# Mutations in a minibinder against a phosphotransferase enzyme IIA component

The target is the putative lichenan-specific phosphotransferase enzyme IIA component from bacteria.

Target sequence: MIKMTEEMEMICFQLIANSGAAKSAYLEALELAKTGQKQAAQAKLDEAEECFVLAHQVHSELIQKEASGQQTPVSLLLMHAEDQMASVEVVQLLVRELMAVHQAK

Starting binder sequence: GIIEQIFIALGQIFALHDDIMYLRYQIQQAQEEAEKGGKKAAKKAKELLKEIMRLLKKFGELKQLLKKLLKQARKDGSLANFAFNN

The predicted pose of the binder on its target:
Amino acid sequence: MIKMTEEMEMICFQLIANSGAAKSAYLEALELAKTGQKQAAQAKLDEAEECFVLAHQVHSELIQKEASGQQTPVSLLLMHAEDQMASVEVVQLLVRELMAVHQAK
Amino acid sequence: GIIEQIFIALGQIFALHDDIMYLRYQIQQAQEEAEKGGKKAAKKAKELLKEIMRLLKKFGELKQLLKKLLKQARKDGSLANFAFNN
Repeated sequence: MIKMTEEMEMICFQLIANSGAAKSAYLEALELAKTGQKQAAQAKLDEAEECFVLAHQVHSELIQKEASGQQTPVSLLLMHAEDQMASVEVVQLLVRELMAVHQAK
Repeated sequence: GIIEQIFIALGQIFALHDDIMYLRYQIQQAQEEAEKGGKKAAKKAKELLKEIMRLLKKFGELKQLLKKLLKQARKDGSLANFAFNN
């Protein structure tokens, strides 16, 4: 049985927290842009990008471990963290392009 | 058109994510059986690990495709047209 370590649990919580914060900030930035609040939208987008970078860095390290053949545990917590990361990556792509549309005119 | 291609890419991304998560479950099952001395399960776990690496690469490629489609839709005006008509 492959057991989740305390280090891995902290990584998963870090992924969940940062991806959740990023996703919330991205969606808020888009709403601000839709209502013409350009400066507030940009500030919130910058906040979202900071959270995204943190989550992405941690996630990239996990991918490198799997690619190198290191065993990583499979658990409901890790699965939840992976789901959050996948969703925020898509949200980031969508929001960045939609923000560009709303901010241009 | 390009907007339909974006929705197709989104569907493909999330369907592939579901496949990856199911594969992780299968790997756990095979590894647990291998720990009980199952040589067949140990071989299966190794094969599944190769497959998940392939799917993770494909997932990255689909994200790049989505990014390309979104930028093309922005440049040709179809993204703005979709956004303002909804």

All structures and binding effects here are computational predictions, not experimental measurements.

## Candidate 1: R24H

Is the R24H variant predicted to enhance binding to the target?

Prediction: No, it reduces binding. In the starting design, Arg24 on the binder's first helix lies against target Glu66 and forms a salt bridge with it. With histidine, the binder cannot be placed reliably on the target. This shorter, mostly neutral side chain probably cannot maintain the charge pair.

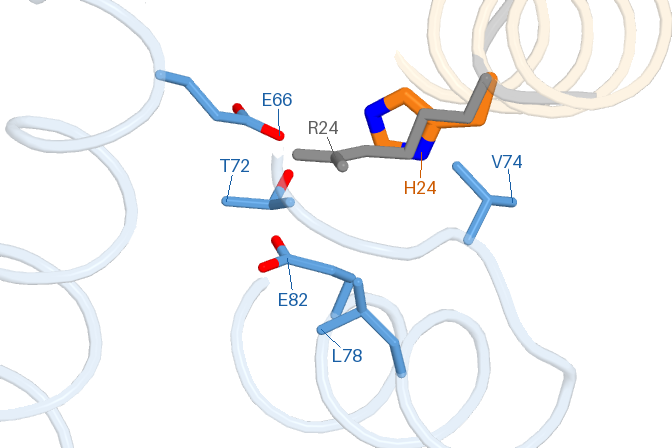
R24H, with the old side chain in gray, the new one in orange, and target residues including Glu66 and Glu82 in blue. Each close-up shows one of several predicted models, with close polar atoms joined by dashes; the discussion ignores those that don't recur across predictions.

## Candidate 2: R24M

Is this binder improved by R24M?

Prediction: It appears not; binding worsens. Methionine keeps much of arginine's length but has no charge to offer target Glu66, and no dependable binding arrangement emerges. A long, flexible side chain alone seems insufficient here.

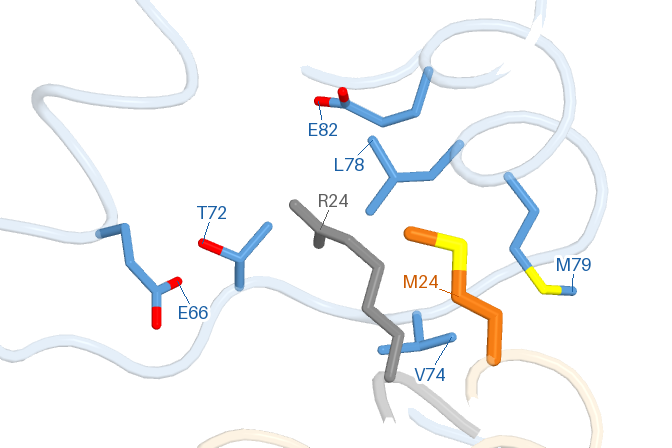
R24M near target Glu66, Met79 and Glu82.

## Candidate 3: R74V

Consider R74V. Does it raise, lower, or preserve predicted binding?

Prediction: Lowers it. Arg74, on the binder's second helix, forms a salt bridge with target Glu97 and rests against Ala100 and Val101. The valine variant's position on the target is uncertain, plausibly because a short, neutral side chain lacks both the reach and the charge for that role.

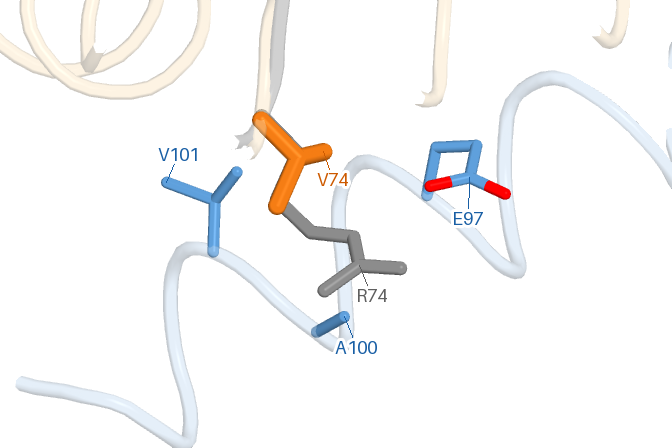
R74V with target Glu97, Ala100 and Val101.

## Candidate 4: R24E

Does the R24E variant enhance modelled binding?

Prediction: No, binding is about the same. The binder shifts, and Glu24 trades arginine's salt bridge for contact with target Leu76 and His80. It hydrogen-bonds to that histidine but sits near the like charge of target Asp83.

Binder Leu10, Ile20 and Ile27 gain contacts with target Leu94, Asp83 and Leu76, respectively. Meanwhile, binder Phe14 leaves target Val90, and binder His17 no longer rests on target Glu82 and Ala86. The rearrangement may compensate for losing arginine in a way not seen with histidine or methionine. The starting design remains the best so far.

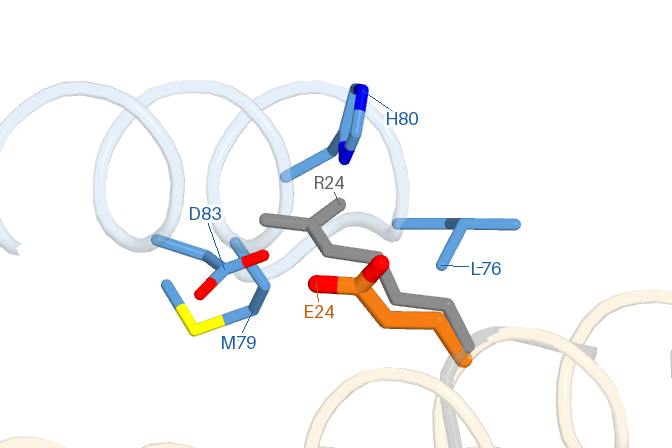
R24E with target Leu76, His80 and Asp83, the old binder overlaid on the new pose.

## Candidate 5: F14R

Is this binder improved by F14R?

Prediction: It appears not; binding weakens. Phe14, on the binder's first helix, makes a hydrophobic contact with target Val90. Arginine yields no convincing model of the complex, perhaps because it brings a charge to a nonpolar surface that an aromatic ring covers well.

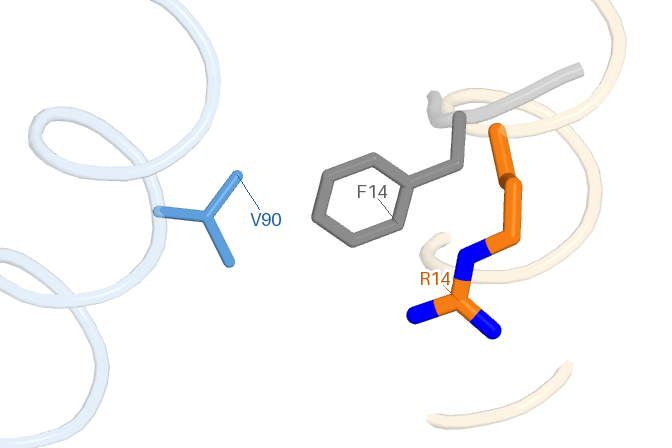
F14R beside target Val90, the variant overlaid on the earlier pose.

## Candidate 6: L70R

Consider L70R. Is it expected to raise, lower, or preserve binding?

Prediction: Lower it. Leu70, on the binder's second helix, nestles against target Leu93, Leu94 and Glu97. The arginine variant has no reliable placement. Arginine could in principle pair with the glutamate, but burying its charge beside the leucines probably costs more than that would return.

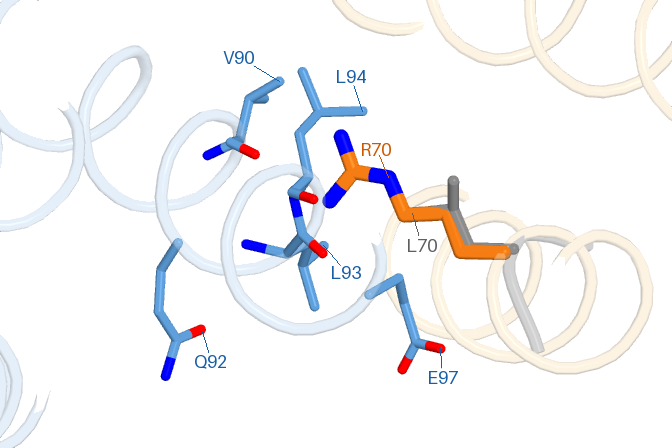
L70R overlaid on the earlier pose, near target Leu93, Leu94 and Glu97.

## Candidate 7: A80Y

Does the A80Y variant enhance computed binding?

Prediction: No, it reduces binding. Ala80, on the binder's third helix, only grazes target Val101, and tyrosine leaves the binding arrangement in doubt. The large ring may be hard to accommodate, though so slight an original contact does not settle the cause.

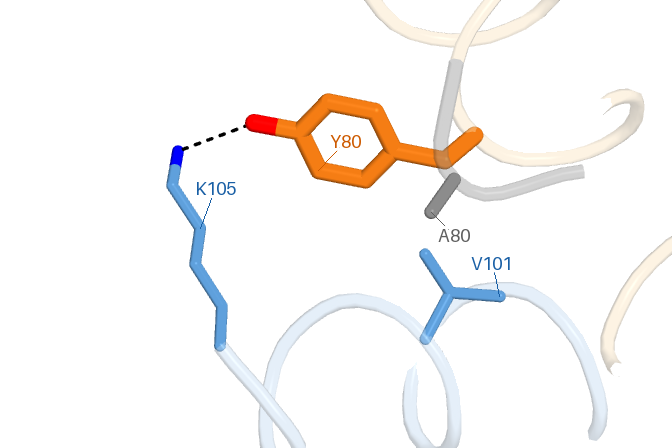
A80Y with target Val101 and Lys105.

## Candidate 8: L66I

Is this binder improved by L66I?

Prediction: It appears not; binding worsens. Leu66, on the binder's second helix, sits against target Leu93, whereas the isoleucine variant cannot be positioned with confidence. Isoleucine is just as large but branches closer to the backbone, so shape may matter here as well as hydrophobicity.

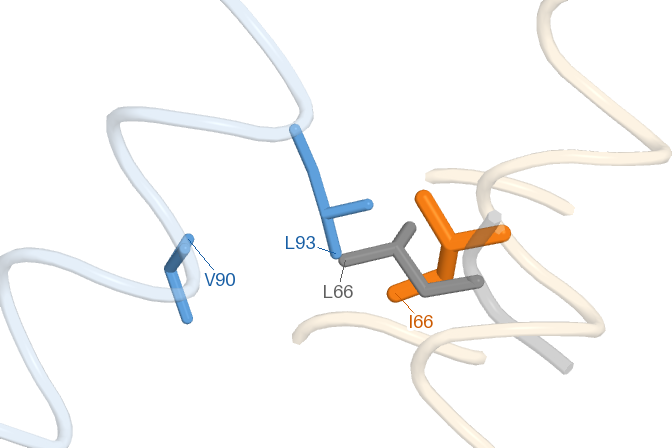
L66I beside target Val90 and Leu93.

## Candidate 9: K63W

Consider K63W. Does it raise, lower, or preserve modelled binding?

Prediction: Lowers it. Lys63, on the binder's second helix, lies along target Glu89 and makes a salt bridge with it. No trustworthy arrangement emerges with tryptophan. It removes the charge, and its bulky, rigid rings may fit too poorly to offer useful packing in exchange.

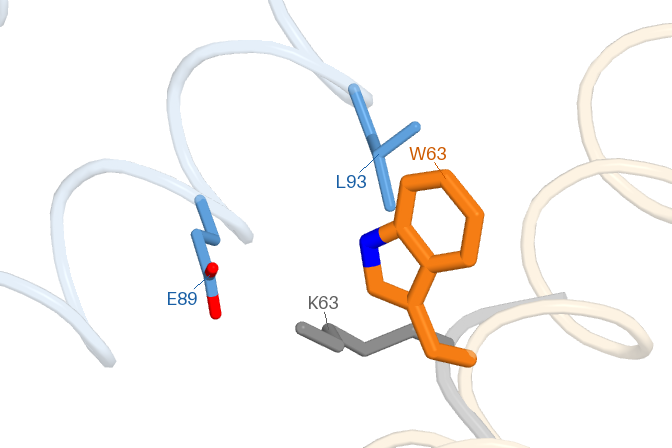
K63W overlaid on the earlier pose, with target Glu89 and Leu93.

## Candidate 10: I27R

Is the I27R variant predicted to enhance binding?

Prediction: Yes, it enhances binding greatly. Ile27, on the binder's first helix, has no consistent contact with the target. Arginine reaches a target loop and hydrogen-bonds to the backbone of Gly69 and Gln70, while binder Phe14 gains contacts with target Ala86 and Ser87. Loops often expose backbone carbonyls, so a long hydrogen-bond donor plausibly anchors this end of the helix. I27R is carried forward.

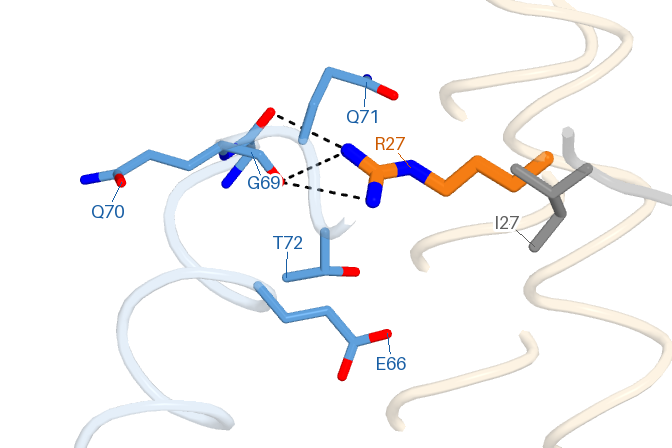
I27R with target Glu66 and the stretch from Gly69 to Thr72.

## Candidate 11: L10I

Is the binder carrying I27R improved by L10I?

Prediction: It appears so. Leu10, on the binder's first helix, only brushes target Val90. Isoleucine settles against both Val90 and Leu94, and binder Ile13 now meets Val90 as well. The swap that is unfavorable at position 66 seems to suit the shape of this hydrophobic patch. L10I joins I27R in the best design so far.

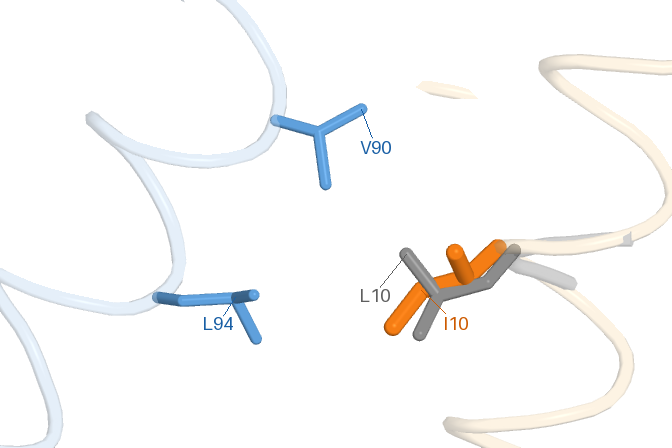
L10I beside target Val90 and Leu94.

## Candidate 12: K63R

Consider K63R. Does it raise, lower, or preserve predicted binding?

Prediction: Roughly preserves it. Arginine keeps lysine's packing and salt bridge with target Glu89, hydrogen-bonds to that residue's backbone and to target Gln92, and touches target Leu93. Binder Lys71 switches from packing against target Glu97 to a salt bridge with it. The added contacts bring no clear advantage, and the mutation is not kept.

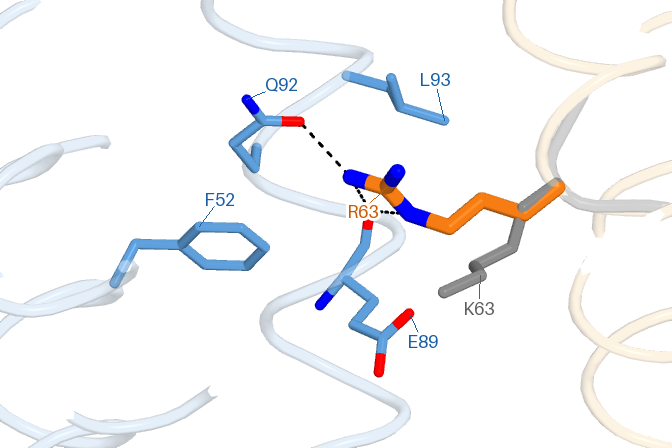
K63R with target Glu89, Gln92 and Leu93.

## Candidate 13: Q28Y

Does the Q28Y variant enhance modelled binding?

Prediction: No, binding is essentially unaltered. In the best design so far, Gln28 on the first helix contacts target Pro73 and Val74 and hydrogen-bonds to the Val74 backbone. Tyrosine keeps the packing, adds target Ile2, and bonds to the Ile2 backbone instead. Binder Gln31 also meets target Gln71. This looks like an even trade, and Gln28 stays.

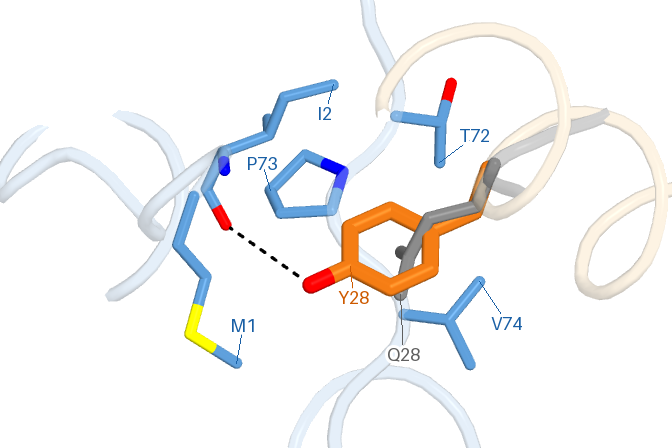
Q28Y near target Ile2, Pro73 and Val74.

## Candidate 14: K63L

Is this binder improved by K63L?

Prediction: It appears so. Leucine gives up the salt bridge with target Glu89 but still lies against that residue and also reaches target Leu93. Binder Lys71 again exchanges packing for a salt bridge with target Glu97.

Arginine brings both the Leu93 contact and the Lys71 switch without a clear benefit, so these alone do not explain the gain. A compact hydrophobic side chain may fit beside Leu93 better than a long charged one or bulky tryptophan. K63L is carried forward with I27R and L10I.

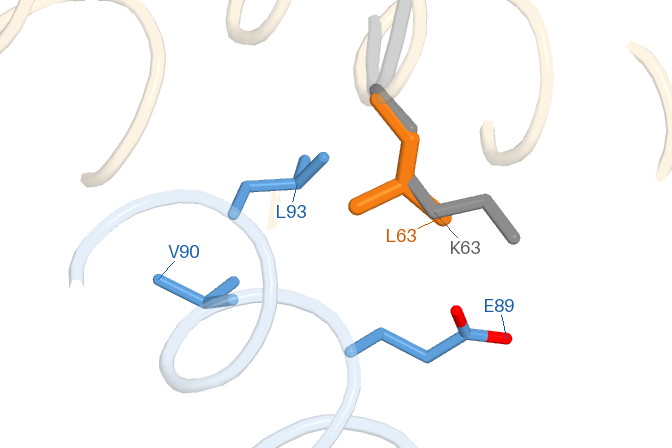
K63L with target Glu89, Val90 and Leu93.

## Candidate 15: L79Q

Consider L79Q. Does it raise, lower, or preserve computed binding?

Prediction: Lowers it sharply. Leu79, on the binder's third helix, fits against target Glu97, Leu98 and Val101, whereas glutamine makes no lasting contact. Binder Ile10 also loses target Val90 and Leu94, and binder Lys71 loses its salt bridge with target Glu97. The leucine probably acts as a hydrophobic anchor that steadies the surrounding interface, a role a polar amide fills poorly. Leu79 is retained.

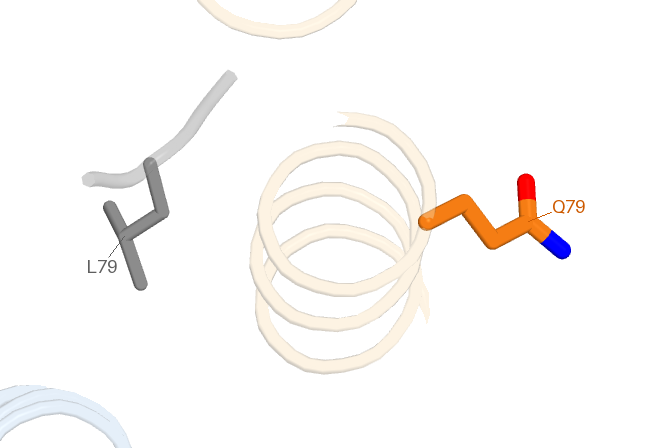
L79Q, with the old binder overlaid on the new pose.

## Candidate 16: E32L

Is the E32L variant expected to enhance binding?

Prediction: No, binding stays about the same. Glu32, on the binder's first helix, touches target Ile2 and hydrogen-bonds to its backbone. Leucine drops that bond and rests against target Met1 and Ile2. The added nonpolar contact may simply offset the lost polar one, and the mutation is set aside.

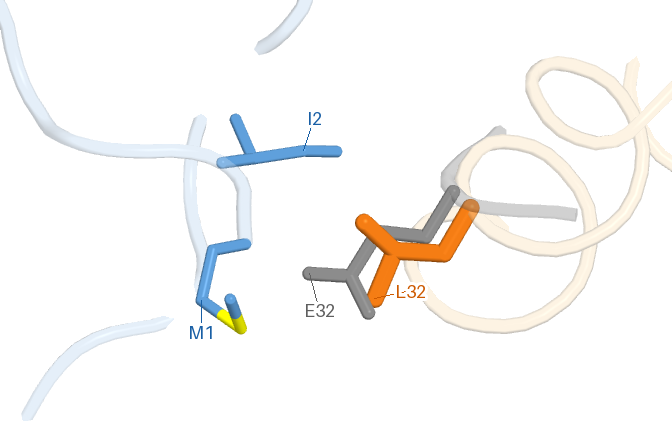
E32L beside target Met1 and Ile2.

## Candidate 17: Q28M

Is this binder improved by Q28M?

Prediction: It appears not; binding hardly changes. Methionine keeps the contacts with target Pro73 and Val74 and adds Ile2, but loses glutamine's backbone hydrogen bond. Binder Tyr25 also gains contact with target Val74. Together with Q28Y, this suggests that position 28 tolerates different side chains that cover the loop. Gln28 is kept.

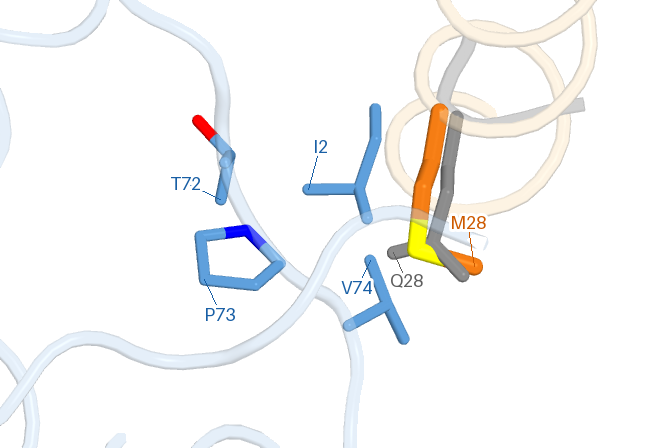
Q28M near target Ile2, Pro73 and Val74.

## Candidate 18: H17Q

Consider H17Q. Does it raise, lower, or preserve predicted binding?

Prediction: More or less preserves it. His17, on the binder's first helix, contacts target Glu82 and Ala86 and hydrogen-bonds to Asp83. Glutamine keeps the packing but bonds to the Glu82 backbone instead. Binder Asp18 comes near the like charge of target Asp83, binder Met21 gains target Leu78, and binder Gln28 trades target Pro73 for Ile2. These changes seem to balance, and His17 stays.

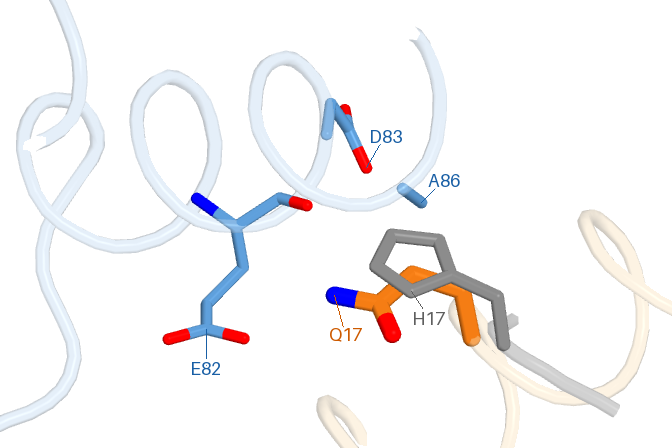
H17Q with target Glu82, Asp83 and Ala86.

## The resulting design

The best design overall combines L10I, I27R and K63L. It is predicted to bind far better than the starting design, and its interface is modelled with confidence.

Final binder sequence: GIIEQIFIAIGQIFALHDDIMYLRYQRQQAQEEAEKGGKKAAKKAKELLKEIMRLLKKFGELLQLLKKLLKQARKDGSLANFAFNN

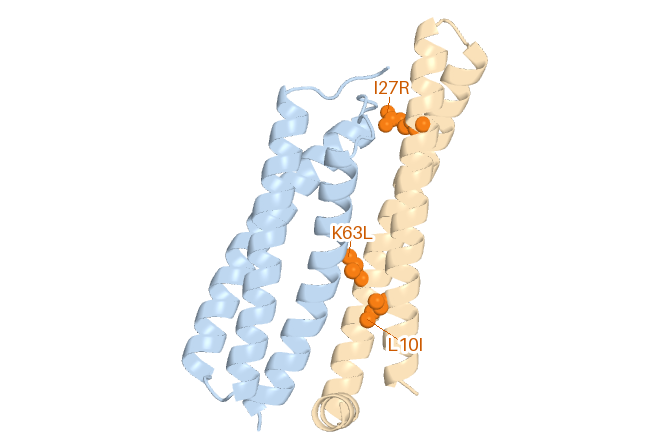
The whole final complex, with the target in pale blue, the binder in pale orange, and the side chains changed by L10I, I27R and K63L as orange spheres.

## What this target wants from a binder

The predictions favor well-fitted hydrophobic side chains along the target's helical strip of Val90, Leu93, Leu94, Leu98 and Val101. Binder Ile10, Phe14, Leu63, Leu66, Leu70 and Leu79 carry this part of the interface. Shape appears to count, with isoleucine preferred at position 10 and leucine at position 66.

Around that core, they favor arginine at binder position 27 to reach the backbone of target Gly69 and Gln70, at 24 to pair with target Glu66 and Glu82, and at 74 to pair with target Glu97. Binder positions 17, 28 and 32 accept the alternatives tried with little predicted change.

The models argue against charge at binder positions 14 and 70, tryptophan at 63, tyrosine at 80, and the neutral or mostly neutral replacements tried for Arg24 and Arg74. They weigh especially heavily against trading the hydrophobic Leu79 for polar glutamine.